The target is a superoxide dismutase family protein from Cytophagales.

Target sequence: MKTIRRRIRTNSWLIMGLGMTGLLTSCADHNSVTRAAATVNLVNTSGNSIGTANLTENSSGTVTLDVKVNGLPAGSHGIHFHEVGVADPKASPAFSTSGEHYNPASKKHGISNPQGTHAGDLANLEVDAQGNGRLTTTTDRITLTEGATTLFDANGSSLIIHANTDDQVTDPSGNSGGRIAGGVVVKQ

Starting minibinder: QQEQNRQEMQDFLKEFREFKKEYVEALEENKKKGPEAEKKVEEKGRKEMAKYRERFQEAYAKLQ

The predicted pose of the binder on its target:
Amino acid sequence: MKTIRRRIRTNSWLIMGLGMTGLLTSCADHNSVTRAAATVNLVNTSGNSIGTANLTENSSGTVTLDVKVNGLPAGSHGIHFHEVGVADPKASPAFSTSGEHYNPASKKHGISNPQGTHAGDLANLEVDAQGNGRLTTTTDRITLTEGATTLFDANGSSLIIHANTDDQVTDPSGNSGGRIAGGVVVKQ
Amino acid sequence: QQEQNRQEMQDFLKEFREFKKEYVEALEENKKKGPEAEKKVEEKGRKEMAKYRERFQEAYAKLQ
Repeated sequence: MKTIRRRIRTNSWLIMGLGMTGLLTSCADHNSVTRAAATVNLVNTSGNSIGTANLTENSSGTVTLDVKVNGLPAGSHGIHFHEVGVADPKASPAFSTSGEHYNPASKKHGISNPQGTHAGDLANLEVDAQGNGRLTTTTDRITLTEGATTLFDANGSSLIIHANTDDQVTDPSGNSGGRIAGGVVVKQ
Repeated sequence: QQEQNRQEMQDFLKEFREFKKEYVEALEENKKKGPEAEKKVEEKGRKEMAKYRERFQEAYAKLQ
């Protein structure tokens, strides 16, 4: 009898197929792979270092932002990517050379605005009574890799911290006020 | 001369914002047509971006 035909083919294909598919599925989490990274060295209006930001982009294009600061006034501060990759505390007003919020799609300001959101818009940075703050957040509105919303376009990008809370709805900046710290986004 | 240099930077930023808006729209439209159409827009956008980068560097240098 030609018994090789059914038993071996059926079992071998099913077992290998399920095993290979299962292994590929469990090993195929590309979201854990960092495909790009960037850093920011943040200075205040006196030019003194007050912290850093770290950016990582996963294989799905989600960017994680991790900001760590010290020596800022207590309270809630608007923080945004700006359209120009310069961060000059000696400009008048300070950091004015960073331009406007990064907004390549010409949207309105604010995560909570129905007509928003700027690509550069972020959750507020909370600073404690000792002047220390941390923000860990994700965004898919910008990329570190090439694309329409890359932070590494012709004039680069900067990260700017504002004096006041971003209300997340009011054009053009959420009433977040003057710029109190900033730094250039540097590709790693 | 400083006033002219500031005006040139402002004119550049306005022009570049318009280019970026058109580029975003083109990428979104061509994404619906498939990855080959999207790649073609990206290649064109990359060439234009290099020209804008040179213009930005020149304009910014004049402000220093």

All structures and outcomes described here are computed, and none has been measured in an experiment.

The first mutant is R46E/M49Y. In the starting design's second helix, Arg46 forms a salt bridge with target Glu146, and Met49 packs on target Asp153 and Ala154. The mutant comes out behind in the prediction and has no reliable pose. Charge reversal beside Glu146 is a plausible cause, though the tyrosine may contribute.

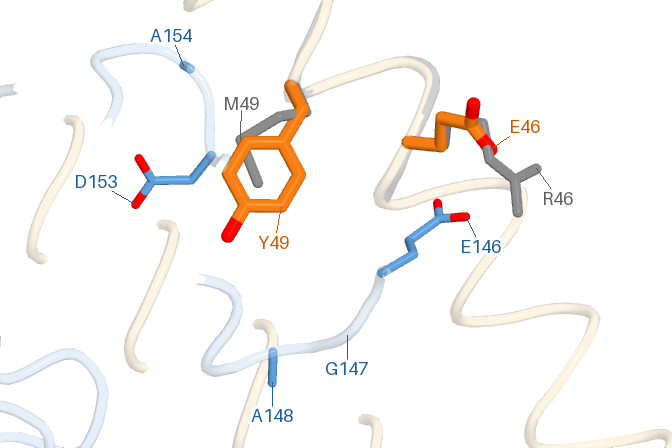
R46E/M49Y laid onto the earlier pose near target Glu146, Asp153 and Ala154, with old side chains gray, new ones orange and target residues blue. Each close-up shows one of several predicted models, with close polar atoms joined by dashes; only those that persist from model to model count as bonds in the text.

V24Y/R53L changes both helices of the starting design, replacing Val24, which rests on target Pro104 and Ala148, and Arg53, which rests on target Ala154. It is predicted to bind more weakly, and its position on the target is uncertain. Tyrosine may be too bulky for the valine's site, but the swaps cannot be separated.

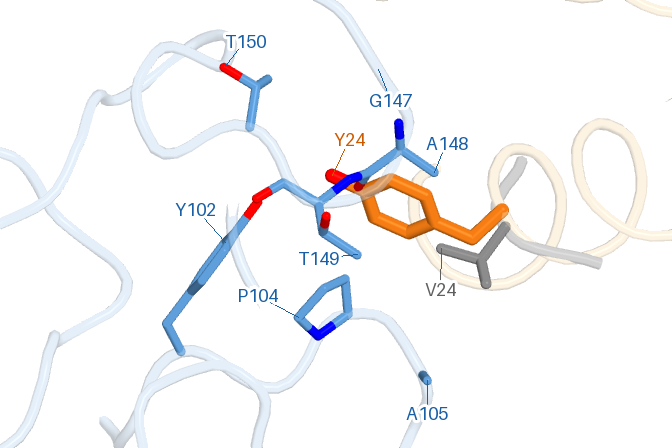
V24Y laid onto the earlier pose, near target Pro104, Ala105 and Ala148.

P35E/Y60L alters the second helix, where Pro35 makes no lasting target contact and Tyr60 packs on target Val86. The modelled interaction gets stronger, and this mutant becomes the parent, the design on which further swaps are made. Leu60 keeps the Val86 contact, while Glu35 stays off the interface. An aliphatic side chain may suit the valine, although either swap could be responsible.

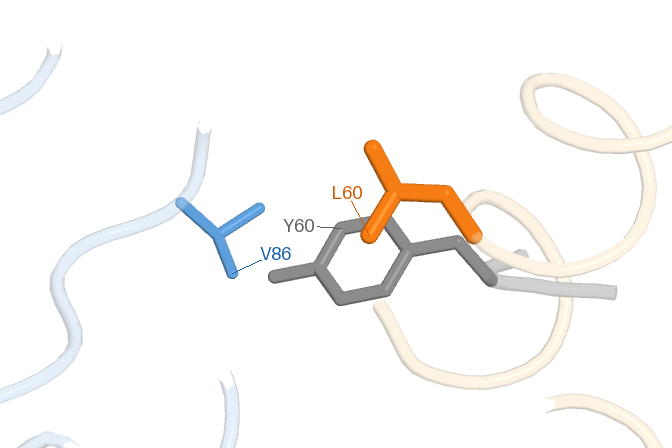
Y60L beside target Val86.

M49E replaces the methionine lying against target Asp153 and Ala154. It scores above the parent and is carried forward. In a shifted pose, Glu49 packs on both residues and hydrogen-bonds to the Ala154 backbone, and binder Tyr23 gains packing on target Ala148. These gains seem to outweigh the like charge of nearby Asp153.

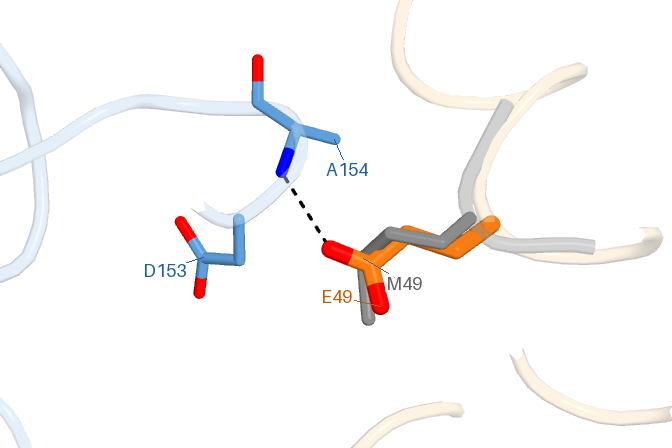
M49E near target Asp153 and Ala154, with the old binder laid onto the new pose.

In the first helix, Q2R/F16H changes Gln2, which has no regular target partner, and Phe16, which covers target Asp153, Ala154 and Asn155. The pair is expected to hurt substantially. The binder moves, with His16 packing on Asp153 and hydrogen-bonding to Asn155, and Arg2 finding no partner. Binder Lys21 gains a backbone hydrogen bond with target Pro104, but binder Leu27, Lys40 and Lys44 lose contacts with target Ala148, Ile15 and Ser12, respectively. Those losses may matter, but cannot be assigned to either swap.

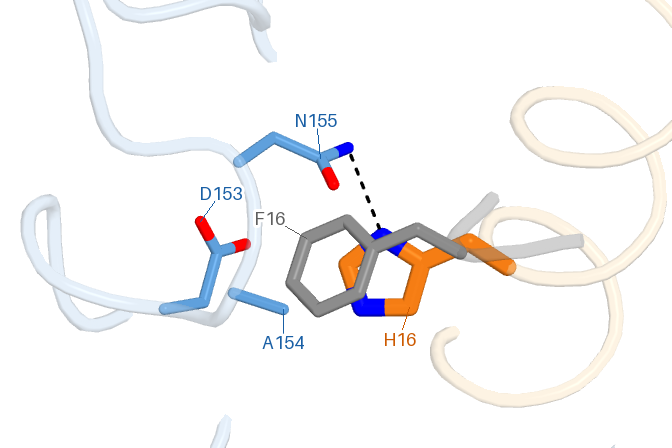
F16H beside target Asp153, Ala154 and Asn155.

E15Q/N30T also falls in the first helix. Glu15 has no consistent target contact, and Asn30 only grazes target Trp13, Leu14 and Ile15. The mutant scores far below the parent and cannot be placed with confidence. Such sparse contacts do not explain the drop.

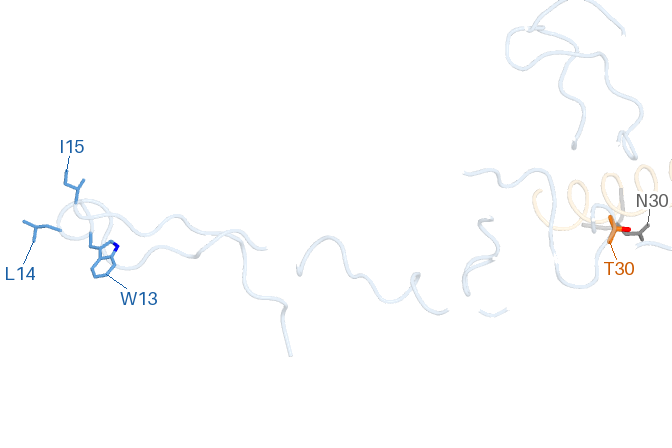
N30T near target Trp13, Leu14 and Ile15.

F12Y/E42L replaces Phe12 of the first helix, which brushes target Asn155, and Glu42 of the second, which makes no stable contact. It is predicted to bind much more tightly and becomes the parent. Tyr12 packs on Asn155 and hydrogen-bonds to it, and Leu42 packs on target Glu146. Binder Val24 takes over from Tyr23 on target Ala148, and binder Arg53 loses a hydrogen bond to the target Phe152 backbone. Both the added hydroxyl and the removal of an acid near Glu146 could help.

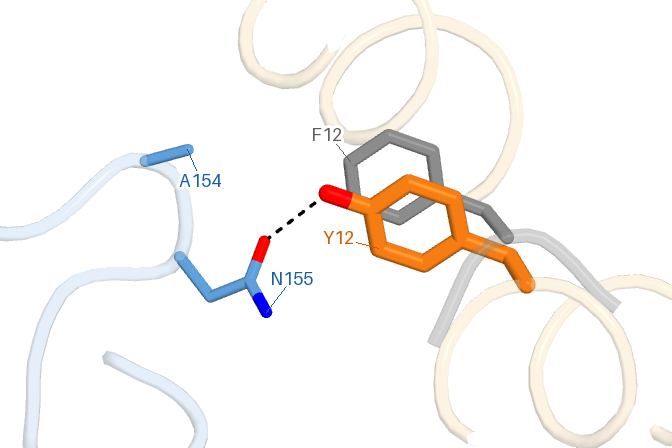
F12Y beside target Ala154 and Asn155.

Y12W/R17W puts tryptophans in place of Tyr12, the partner of target Asn155, and Arg17, which forms a salt bridge with target Glu83. The modelled interaction gets much weaker, and no dependable pose emerges. Tryptophan offers neither the hydroxyl nor the positive charge, so either swap could be costly.

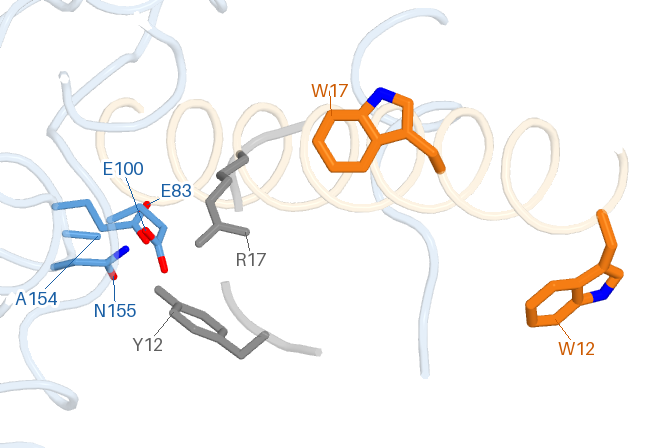
Y12W/R17W laid onto the earlier pose, near target Glu83, Glu100, Ala154 and Asn155.

E22Y/A37R changes one residue in each helix, neither in steady contact with the target. It falls far behind the parent in the prediction, with no trustworthy pose. The parent's contacts offer no explanation.

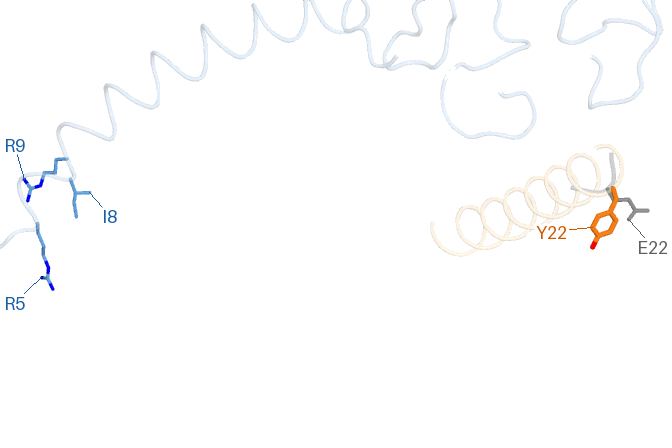
E22Y with target Arg5, Ile8 and Arg9.

R46A trims the arginine that pairs with target Glu146 and is predicted to bind more weakly. The pose shifts, and Ala46 hardly reaches the glutamate. Loss of the salt bridge is the likely cost.

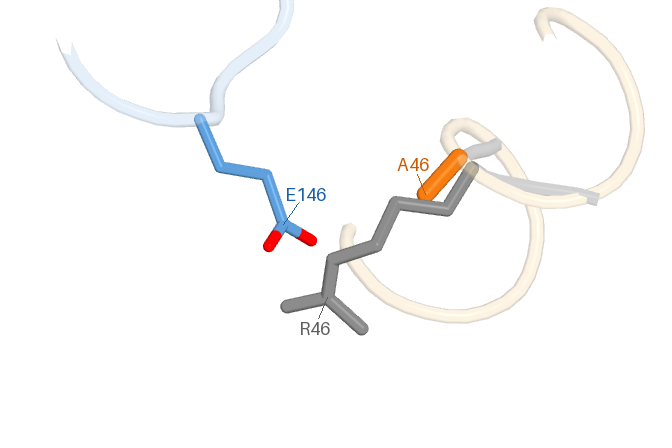
R46A near target Glu146, with the old binder laid onto the new pose.

R46K gives the same Glu146 partner a different basic side chain. This mutant scores below the parent. Lys46 packs on Glu146 and retains a salt bridge, but the binder shifts and its Val24 leaves target Ala148. Charge alone thus appears insufficient, and arginine's reach and broad guanidinium group may hold the pose better.

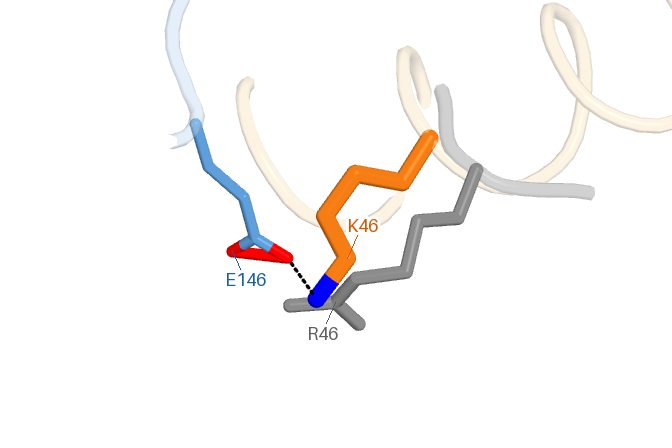
R46K beside target Glu146.

D11E/Y52H swaps Asp11 in the first helix, which has no persistent contact, and Tyr52 in the second, which lightly touches target Ala154. It comes out far behind in the prediction. Glu11 and His52 engage the target much as their predecessors do, while binder Val24 loses its packing on target Ala148. That change alone does not readily explain so large a fall.

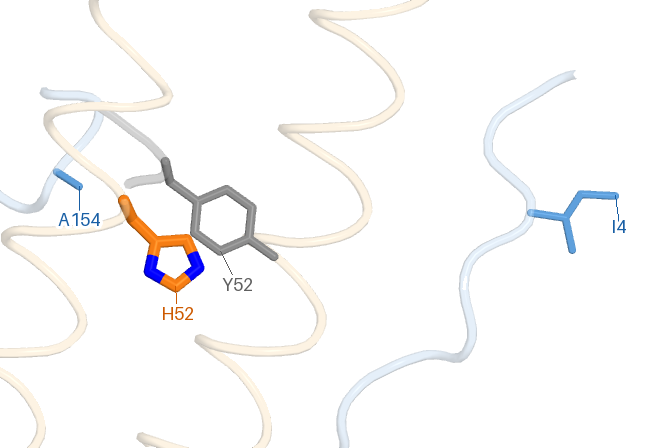
Y52H with target Ile4 and Ala154.

E48Y replaces a second-helix glutamate that lacks a steady target partner. The swap is expected to hurt greatly, and the pose becomes uncertain. No lost contact accounts for this, though an effect on the binder's own helices or charge is possible.

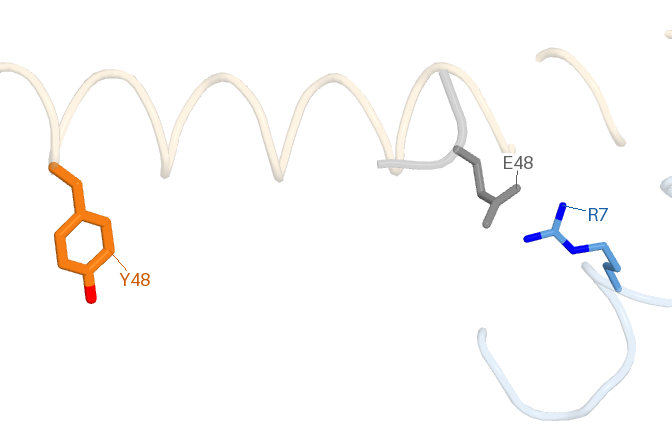
E48Y laid onto the earlier pose, with target Arg7.

Y12H exchanges the tyrosine that packs on and hydrogen-bonds to target Asn155. Predicted binding is much weaker, with no well-defined pose. Histidine can form hydrogen bonds but is shorter, and tryptophan lacks the hydroxyl too, which suggests that this site depends on tyrosine's particular geometry.

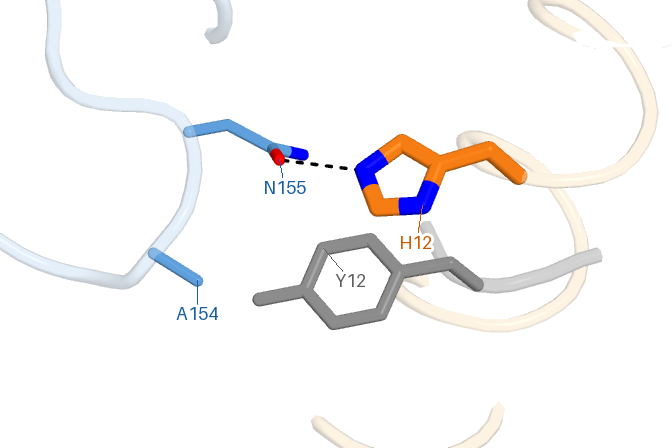
Y12H near target Ala154 and Asn155.

E15K reverses the charge of binder Glu15, which has no consistent target contact. It scores far below the parent. The pose shifts, yet Lys15 finds no partner either. Both mutants that remove this acid fare poorly, hinting that its charge matters indirectly, although the contacts do not show how.

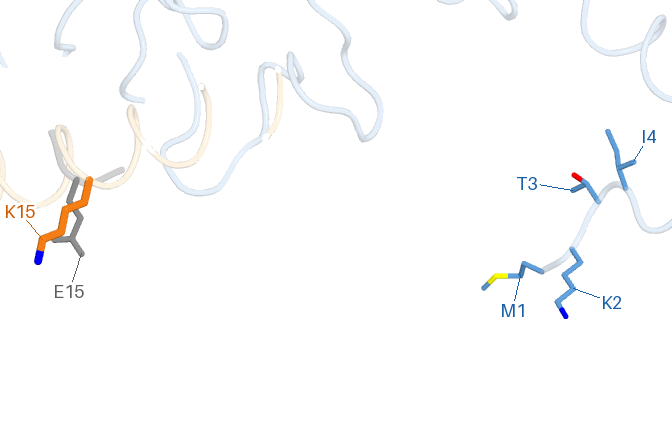
E15K with target Met1, Lys2, Thr3 and Ile4.

F16H, now on its own, replaces the phenylalanine over target Asp153, Ala154 and Asn155. The modelled interaction gets stronger, and the swap is kept. His16 packs on Asn155 and hydrogen-bonds to it. Binder Lys21 gains a backbone hydrogen bond with target Pro104, and binder Tyr23 settles on target Gly147 and Ala148 as Leu27 leaves Ala148. A polar ring plausibly suits the asparagine's amide. The contrast with Q2R/F16H could reflect either Arg2 or the different parent, which now carries Tyr12 and Leu42.

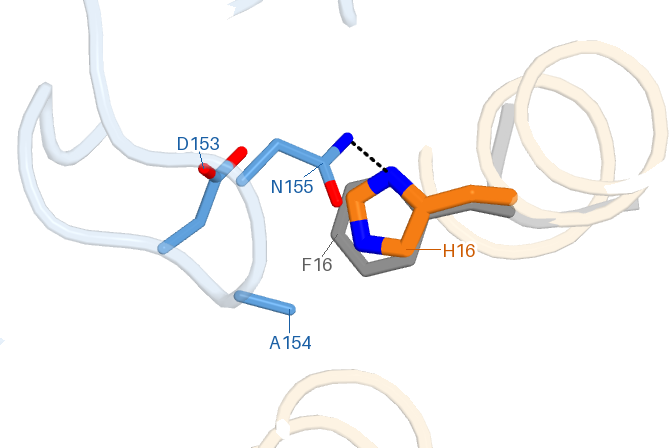
F16H beside target Asp153, Ala154 and Asn155.

This mutant is the best design overall, carrying F12Y/F16H/P35E/E42L/M49E/Y60L. It comes out far ahead of the starting design in the prediction, and its interface is modelled with confidence.

Final sequence: QQEQNRQEMQDYLKEHREFKKEYVEALEENKKKGEEAEKKVLEKGRKEEAKYRERFQEALAKLQ

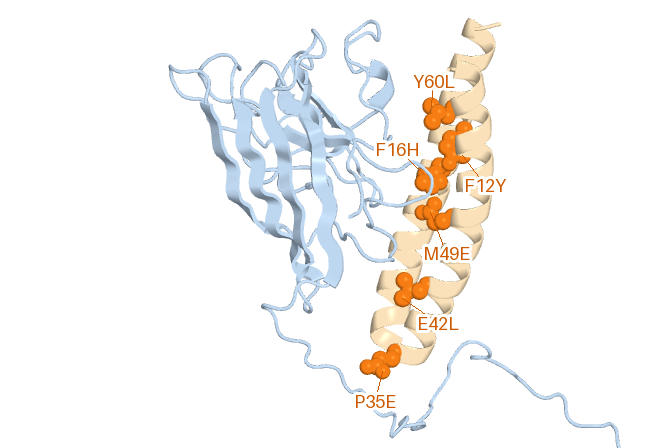
The final complex, with the target pale blue, the binder pale orange and side chains that differ from the start as orange spheres.

The predictions favor a binder that meets the acidic residues of the target's loops with basic side chains: Arg17 for Glu83, Lys20 for Asp153 and Arg46 for Glu146, where lysine is a poorer substitute. Binder Lys20 also hydrogen-bonds to target Tyr102 and the Ala148 backbone. Target Asn155 is best served by rings that both pack and hydrogen-bond, with tyrosine at binder position 12 and histidine, in that company, at 16. Glutamate is preferred to methionine at 49, where it hydrogen-bonds to the target Ala154 backbone. Hydrophobic packing completes the modelled interface, with binder Leu13 and Phe56 on target Val84, Leu60 on Val86, Tyr23 on Gly147 and Ala148, and Val24 on Pro104, Ala105 and Ala148.

The predictions argue against replacing binder Arg46 or Tyr12 and, less directly because the swaps come in pairs, against large aromatics at 17 and 24. They also favor keeping binder Glu15 and Glu48, since a residue with no steady target contact is not necessarily free to change.